# Substitutions in a minibinder designed against a STAS/SEC14 domain-containing protein

The target is a STAS/SEC14 domain-containing protein from a Chloroflexota bacterium.

Target sequence: MQPTYDIEVNASLGLVIVTIKAEFSIGRELPTQMEHLTDTLDELGRPVYVIFDVRDLRFTIGDVVQASNDFTNRSKAGLLHPNLYMALYISDHPVIKIAAKGLQNEIFGGGIRTAVFNTVDDALDYAQANPPSPTGTR

Starting binder sequence: MSYAERIARIYEEFREEWRRIKGEDPDEDDEDDLEALIDLLALIASYARGDKDLLRVAIDFVRKAR

Modelled complex:
Amino acid sequence: MQPTYDIEVNASLGLVIVTIKAEFSIGRELPTQMEHLTDTLDELGRPVYVIFDVRDLRFTIGDVVQASNDFTNRSKAGLLHPNLYMALYISDHPVIKIAAKGLQNEIFGGGIRTAVFNTVDDALDYAQANPPSPTGTR
Amino acid sequence: MSYAERIARIYEEFREEWRRIKGEDPDEDDEDDLEALIDLLALIASYARGDKDLLRVAIDFVRKAR
């Protein structure tokens, strides 16, 4: 089975890169991807940038309804994880720009800082120019 | 404010943001994309917090157009 997403960890730069491929199915794979991201952030043990390269992501209302049928009693933070310092999305699509703003709304998990860039390199430049500031450091 | 009222307000904010980005109103396909987004964000939040009521209301909001 060919992977439909990838999670890459760069501990030295303090970031994680999630790449969503065109074959990714929200209906079947979103809970697995959220669990994988959650486990990755647990293992890092500190706040990091997470780059979401979603240029190839496609979904419909039907895909989301399908995914909802699998949601049960288990919950995983996913992108709401406390070690997610800031979410950096890669896309030029208006829907993704609106999604990034919507994630800041408290009804959907509020408090997540987001930004959108056209390329991974632009997001990397931003992250390096703005190192994470852990709460409580001297 | 109920989840239903909050979601309806947020959907209008999404439409306003679309207009700001594109300079024009969303067409029928764009509306479908924005509706799918409402449900996706509710799904993510519901999964993270175990709040099935939010997801139910978001799906019902979108299904009213059927």

All structures here are computed models, and every effect on binding is a prediction rather than a measurement.

Trial 1. Binding to the target, given A36V, L41Q and I44K, is predicted to drop sharply. All three positions lie on binder helix 2. In the starting design, A36 rests against target F59, T60 and I61, L41 against target G102, L103 and F108, and I44 against target M34 and L79. The variant cannot be placed reliably on the target, so its contacts are unknown. Burying a lysine charge in a nonpolar site is a plausible cost, but the substitutions cannot be judged separately. The starting sequence remains the working design.

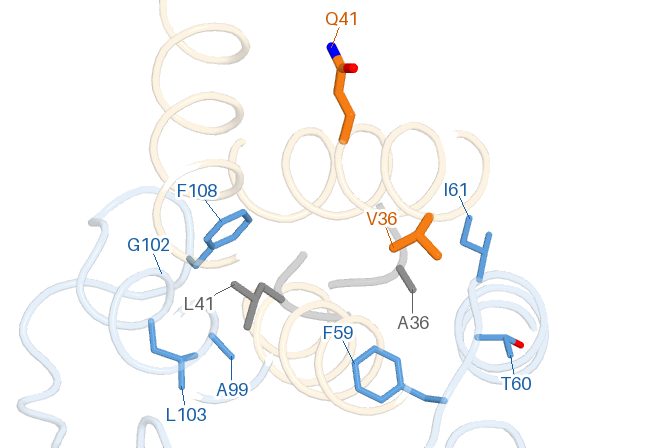
A36V and L41Q laid onto the earlier design's pose near target F59, T60, I61, L103 and F108, with old side chains gray, new ones orange and target residues blue. Here and below, any dashes link polar atoms that lie close in one sampled model; only those that persist from model to model count as bonds in the text.

Trial 2. In the L37A/Y47M variant, predicted recognition of the target is improved over the working design. On helix 2, L37 packs against target V95, I98 and A99, whereas alanine only grazes the area. Binder I21 and L34 now reach target I98, and binder I7 reaches target I107. M47 keeps the tyrosine's contacts with target P31, M34 and F71, trading K76 for L30. A smaller residue at 37 may let its neighbors settle closer, and flexible methionine may suit the nonpolar patch at 47, though neither effect is isolated. Both substitutions are carried forward.

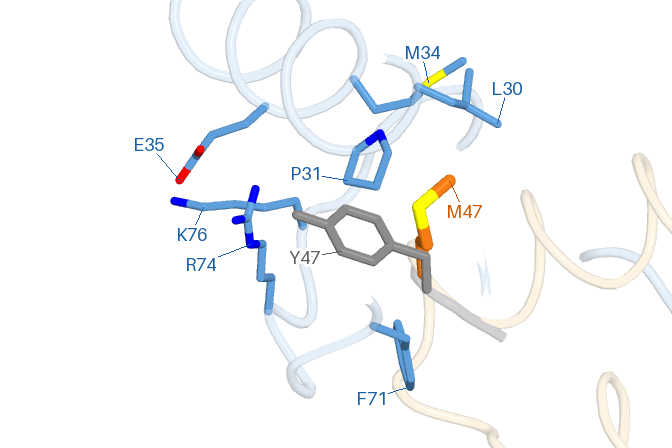
Y47M beside target L30, P31, M34, F71 and K76.

Trial 3. Of the working design and the F14V/A36W variant, the better predicted binder is the working design, by a wide margin. F14, on helix 1, covers target I98 and G102, while A36 lies against target F59, T60 and I61. No dependable pose emerges for the variant. Valine may leave a gap over the target glycine, and tryptophan may be too large for the alanine's place. Neither is retained.

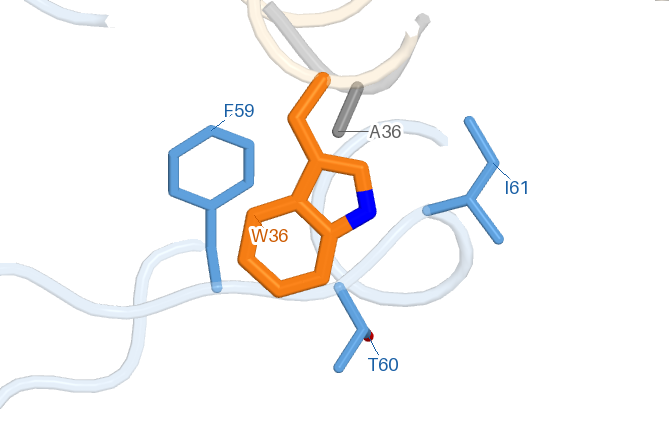
A36W beside target F59, T60 and I61.

Trial 4. With L43N, binding is predicted to drop. L43, on helix 2, packs against target L30, V64 and S68. Asparagine hydrogen-bonds to target S68 and touches F71 but leaves L30 and V64. Binder A36 and K52 also lose their contacts with target T60 and F71, respectively. The new hydrogen bond apparently does not repay the lost hydrophobic packing, and leucine stays.

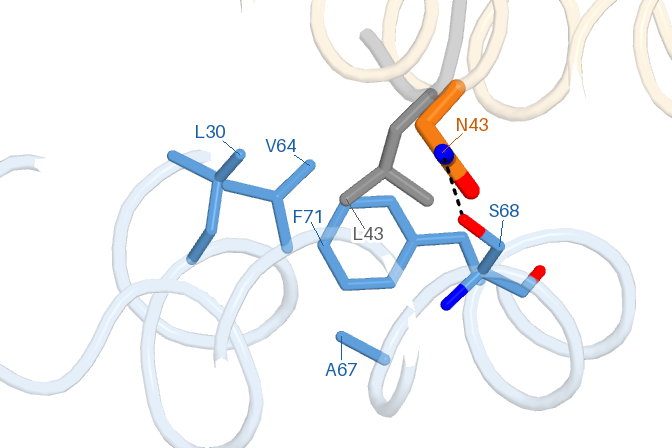
L43N among target L30, V64, A67, S68 and F71.

Trial 5. In the R63H variant, modeled recognition of the target is about equal to that of the working design. R63, on helix 3, only brushes target V65, and histidine makes no lasting contact. This peripheral position seems to contribute little, and the substitution is not adopted.

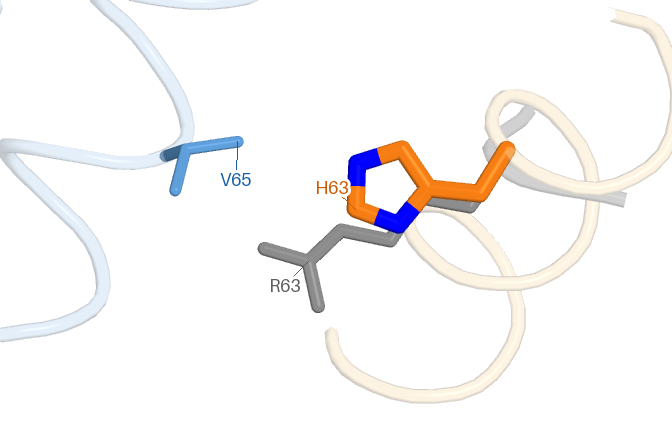
R63H near target V65.

Trial 6. Between the working design and the K52E variant, neither is clearly the better predicted binder. K52, on helix 3, lies against target F71, and glutamate gives up that contact. Binder L43 shifts from target V64 to F71, perhaps compensating, while binder A36 loses target T60. The charge reversal appears tolerated, but the working design keeps lysine.

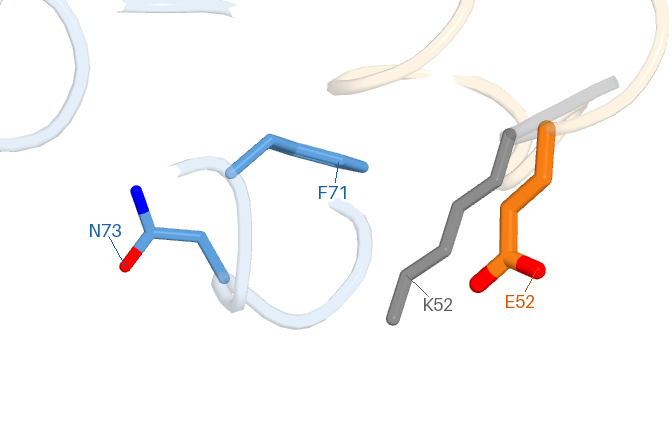
K52E near target F71 and N73.

Trial 7. Binding, given F14M, M47Y and R63K, is expected to stay roughly level. M14 holds target I98 but loses G102. The restored Y47 covers the same target residues as methionine (L30, P31, M34 and F71) and adds a backbone-to-backbone hydrogen bond with target K76. K63 loses the faint contact with target V65. Elsewhere, binder A48 gains a backbone hydrogen bond to target S75, and binder R49 leaves target L80. Gains and losses may cancel, or each may be small. None of the substitutions is kept.

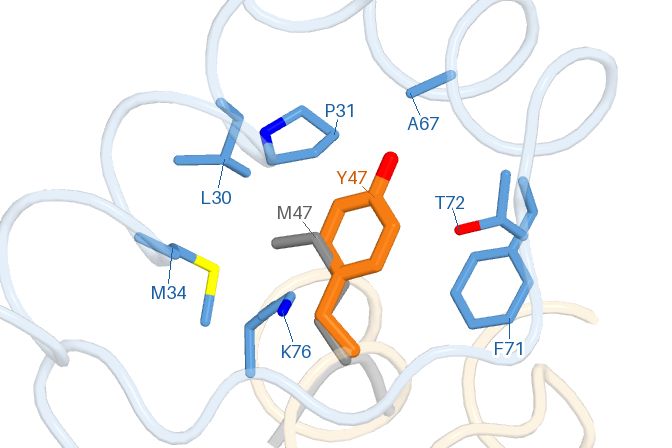
M47Y beside target L30, P31, M34, F71 and K76.

Trial 8. In the I38F/M47Y variant, predicted recognition is poorer than in the working design. On helix 2, phenylalanine at 38 packs against target F108, which isoleucine scarcely reaches. Y47 hydrogen-bonds to the backbone of target A67 and, through its own backbone, to that of K76. It loses target L30, however, and binder D33 loses target V95. Since M47Y belongs to a neutral combination in trial 7, the added bulk at 38 is a suspect, though an unproven one. The working design is unchanged.

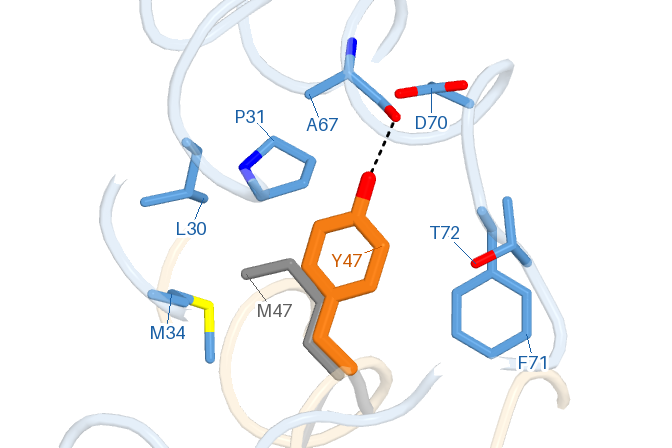
M47Y beside target L30, P31, M34, A67 and F71.

Trial 9. Of the working design and the L54F variant, the working design is predicted to bind better. L54, on helix 3, packs against target I107, and phenylalanine reaches both I107 and F108. Meanwhile, binder Y3 and I7 lose target I107, and binder R49 loses target L80. The larger ring probably crowds the other side chains gathered around this target loop, so leucine is retained.

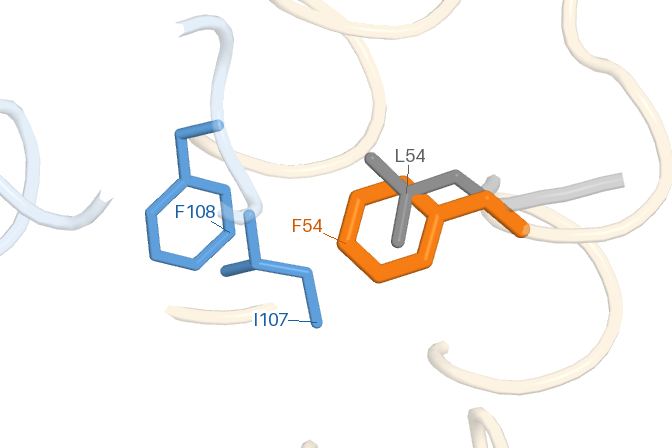
L54F beside target I107 and F108.

Trial 10. With R6W, I7A and A37M, predicted binding falls steeply. On helix 1, W6 touches target I107 as arginine does, but A7 gives up the isoleucine's packing against target I107 and F108. M37 presses on target F59, V95 and A99, which alanine only skims. Binder I21, D33 and A36 lose target I98, V95 and T60, respectively. A gap at 7 and a wedge at 37 could each contribute. All three substitutions are discarded.

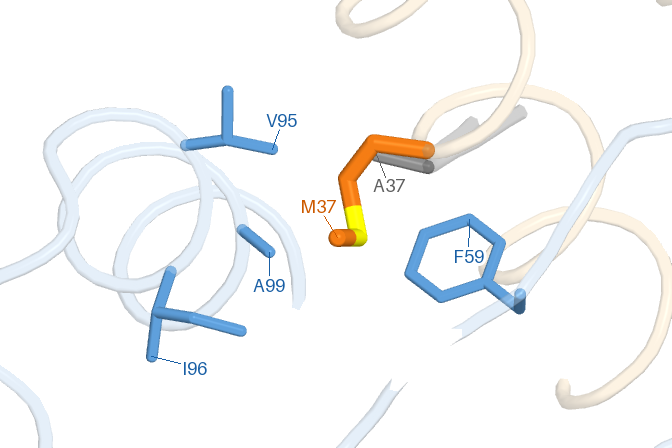
A37M among target F59, V95, I96 and A99.

Trial 11. In the Y3L variant, computed recognition essentially matches that of the working design. Both side chains pack against target I107 from the start of helix 1, although binder R49 loses target L80 in the variant. An aliphatic group seems to serve here about as well as an aromatic ring. Y3 stays.

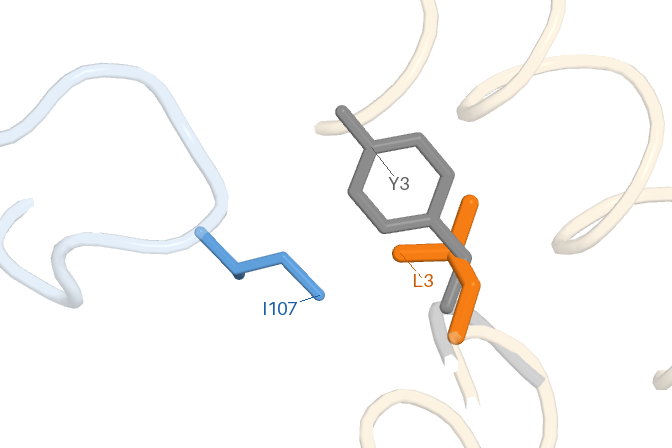
Y3L beside target I107.

Trial 12. Between the working design and the D39L variant, the better predicted binder is the variant. Both aspartate and leucine lie against target V64 from helix 2, and binder I44 gains a contact with target M34. The likely advantage is chemical: leucine can cover a valine without the cost of stripping water from a carboxylate. D39L joins the working design.

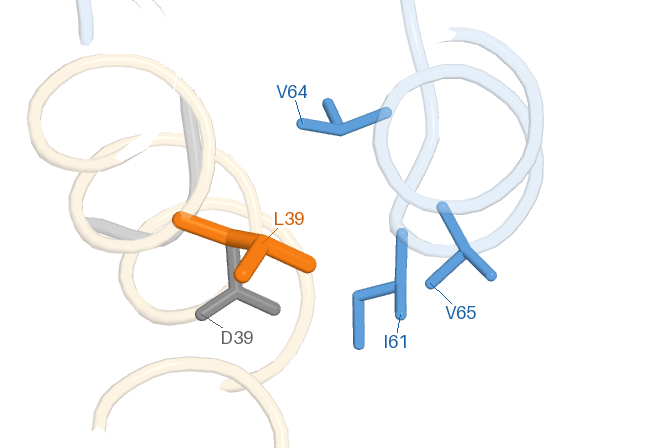
D39L near target I61, V64 and V65.

Trial 13. Binding, given I21V, L41M and K52E, is predicted to drop substantially. I21, on helix 1, packs against target P94 and I98, and the shorter valine holds neither. M41 retains the leucine's contacts with target A99, G102, L103 and F108. E52 still touches target F71 but loses the lysine's hydrogen bond to target N73, and binder I7 loses target I107. K52E alone is neutral on an earlier background (trial 6), which points tentatively toward 21 or 41. Nothing is carried forward.

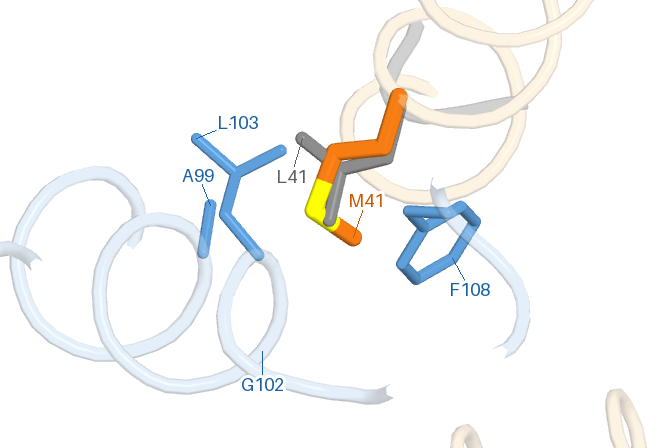
L41M among target A99, G102, L103 and F108.

Trial 14. In the I21D/L40F/A48S variant, predicted recognition is much poorer than in the working design. D21 loses target I98 and hardly reaches P94. On helix 2, F40 meets target I26 and F59 just as leucine does, while S48 keeps target L80 but loses A77 and the backbone hydrogen bond to S75. Despite some gains elsewhere, binder I7 and I10 slip off target I107 and N105. Weakened packing at 21 recurs from trial 13, but again accompanies other changes. The variant is set aside.

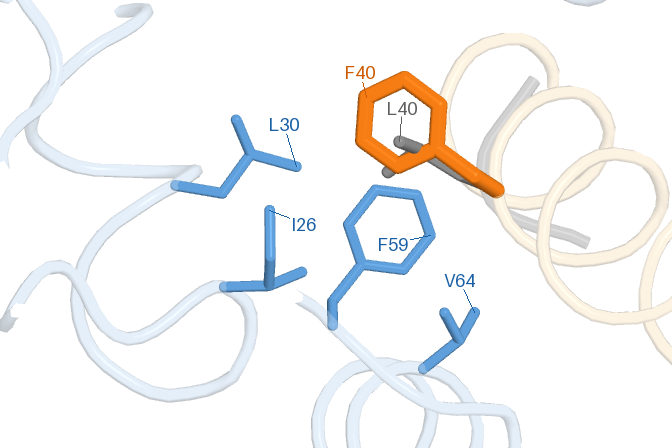
L40F among target I26, L30, F59 and V64.

Trial 15. Of the working design and the L41N/I44L/I59K variant, the variant is predicted to bind better. N41 keeps the leucine's packing against target L103 and F108, loses G102, and hydrogen-bonds to the backbone of target A99. That partner may offset the cost of burying an amide. L44 retains target L79 and exchanges M34 for L30 and L103. On helix 3, K59 packs against target S68, which isoleucine only skirts, and hydrogen-bonds to target N69. Binder L39 extends to target V65 and S68, while binder L43 leaves target L30 and V64. The gain cannot be assigned to one substitution, and all three are carried forward.

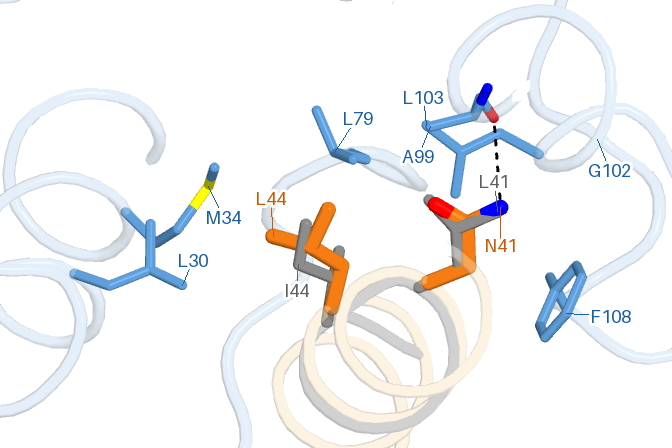
L41N and I44L among target L30, M34, L79, A99, L103 and F108.

Trial 16. With L40D, binding is predicted to stay about level. L40 packs against target I26 and F59, whereas aspartate touches F59 and V64. Binder N41 gains contact with target G102 and a hydrogen bond to the backbone of target L103, while binder I7 and I10 lose target I107. The contacts do not readily explain why a charge is tolerated on this nonpolar surface. L40 is retained.

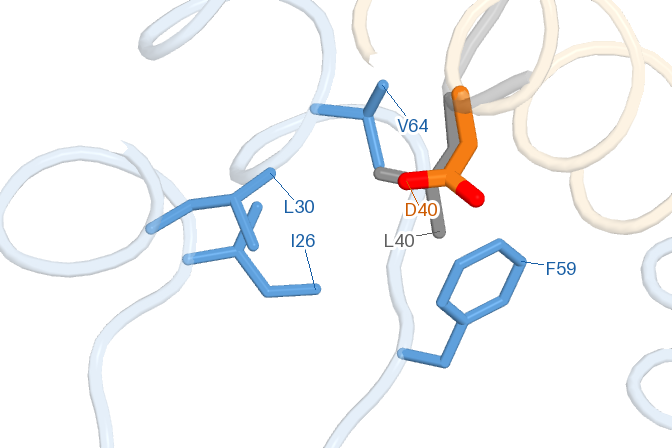
L40D among target I26, L30, F59 and V64.

The best design overall is that of trial 15, carrying L37A, D39L, L41N, I44L, Y47M and I59K. It is predicted to bind far better than the starting design, and its interface is modeled with confidence.

Final binder sequence: MSYAERIARIYEEFREEWRRIKGEDPDEDDEDDLEAAILLNALLASMARGDKDLLRVAKDFVRKAR

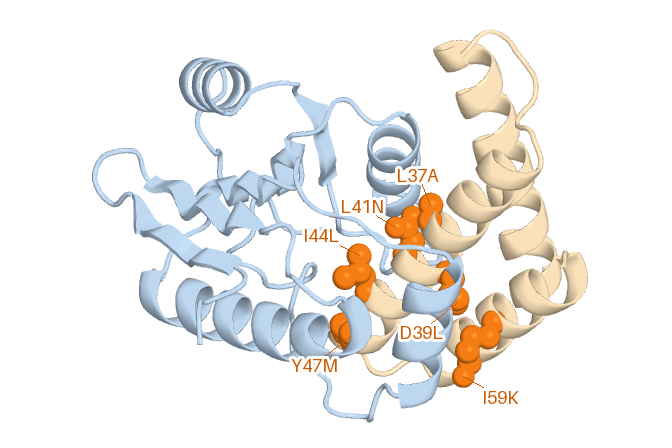
The final complex, with the target pale blue, the binder pale orange and side chains that differ from the start as orange spheres.

The predictions favor a largely hydrophobic interface centered on binder helix 2. Single substitutions give the clearest guidance: leucine over aspartate at 39 against target V64, leucine over asparagine at 43, and leucine over phenylalanine at 54 beside target I107. Combined substitutions suggest, less firmly, alanine at 36 and 37, leucine at 44, and methionine or possibly tyrosine at 47. On helix 1, they favor keeping I7 against target I107 and F108, F14 or a similarly large nonpolar residue over target I98, and I21 against target P94 and I98.

Polar groups appear to fit where they have a partner, as with binder N41 and the target A99 backbone, binder K59 and target N69, or binder E17 in its salt bridge with target K101. Positions 3, 40, 52 and 63 tolerate at least one alternative without predicted gain. The models argue against adding bulk where binder side chains already crowd together, shortening the helix 1 anchors, and trading hydrophobic packing for a lone hydrogen bond.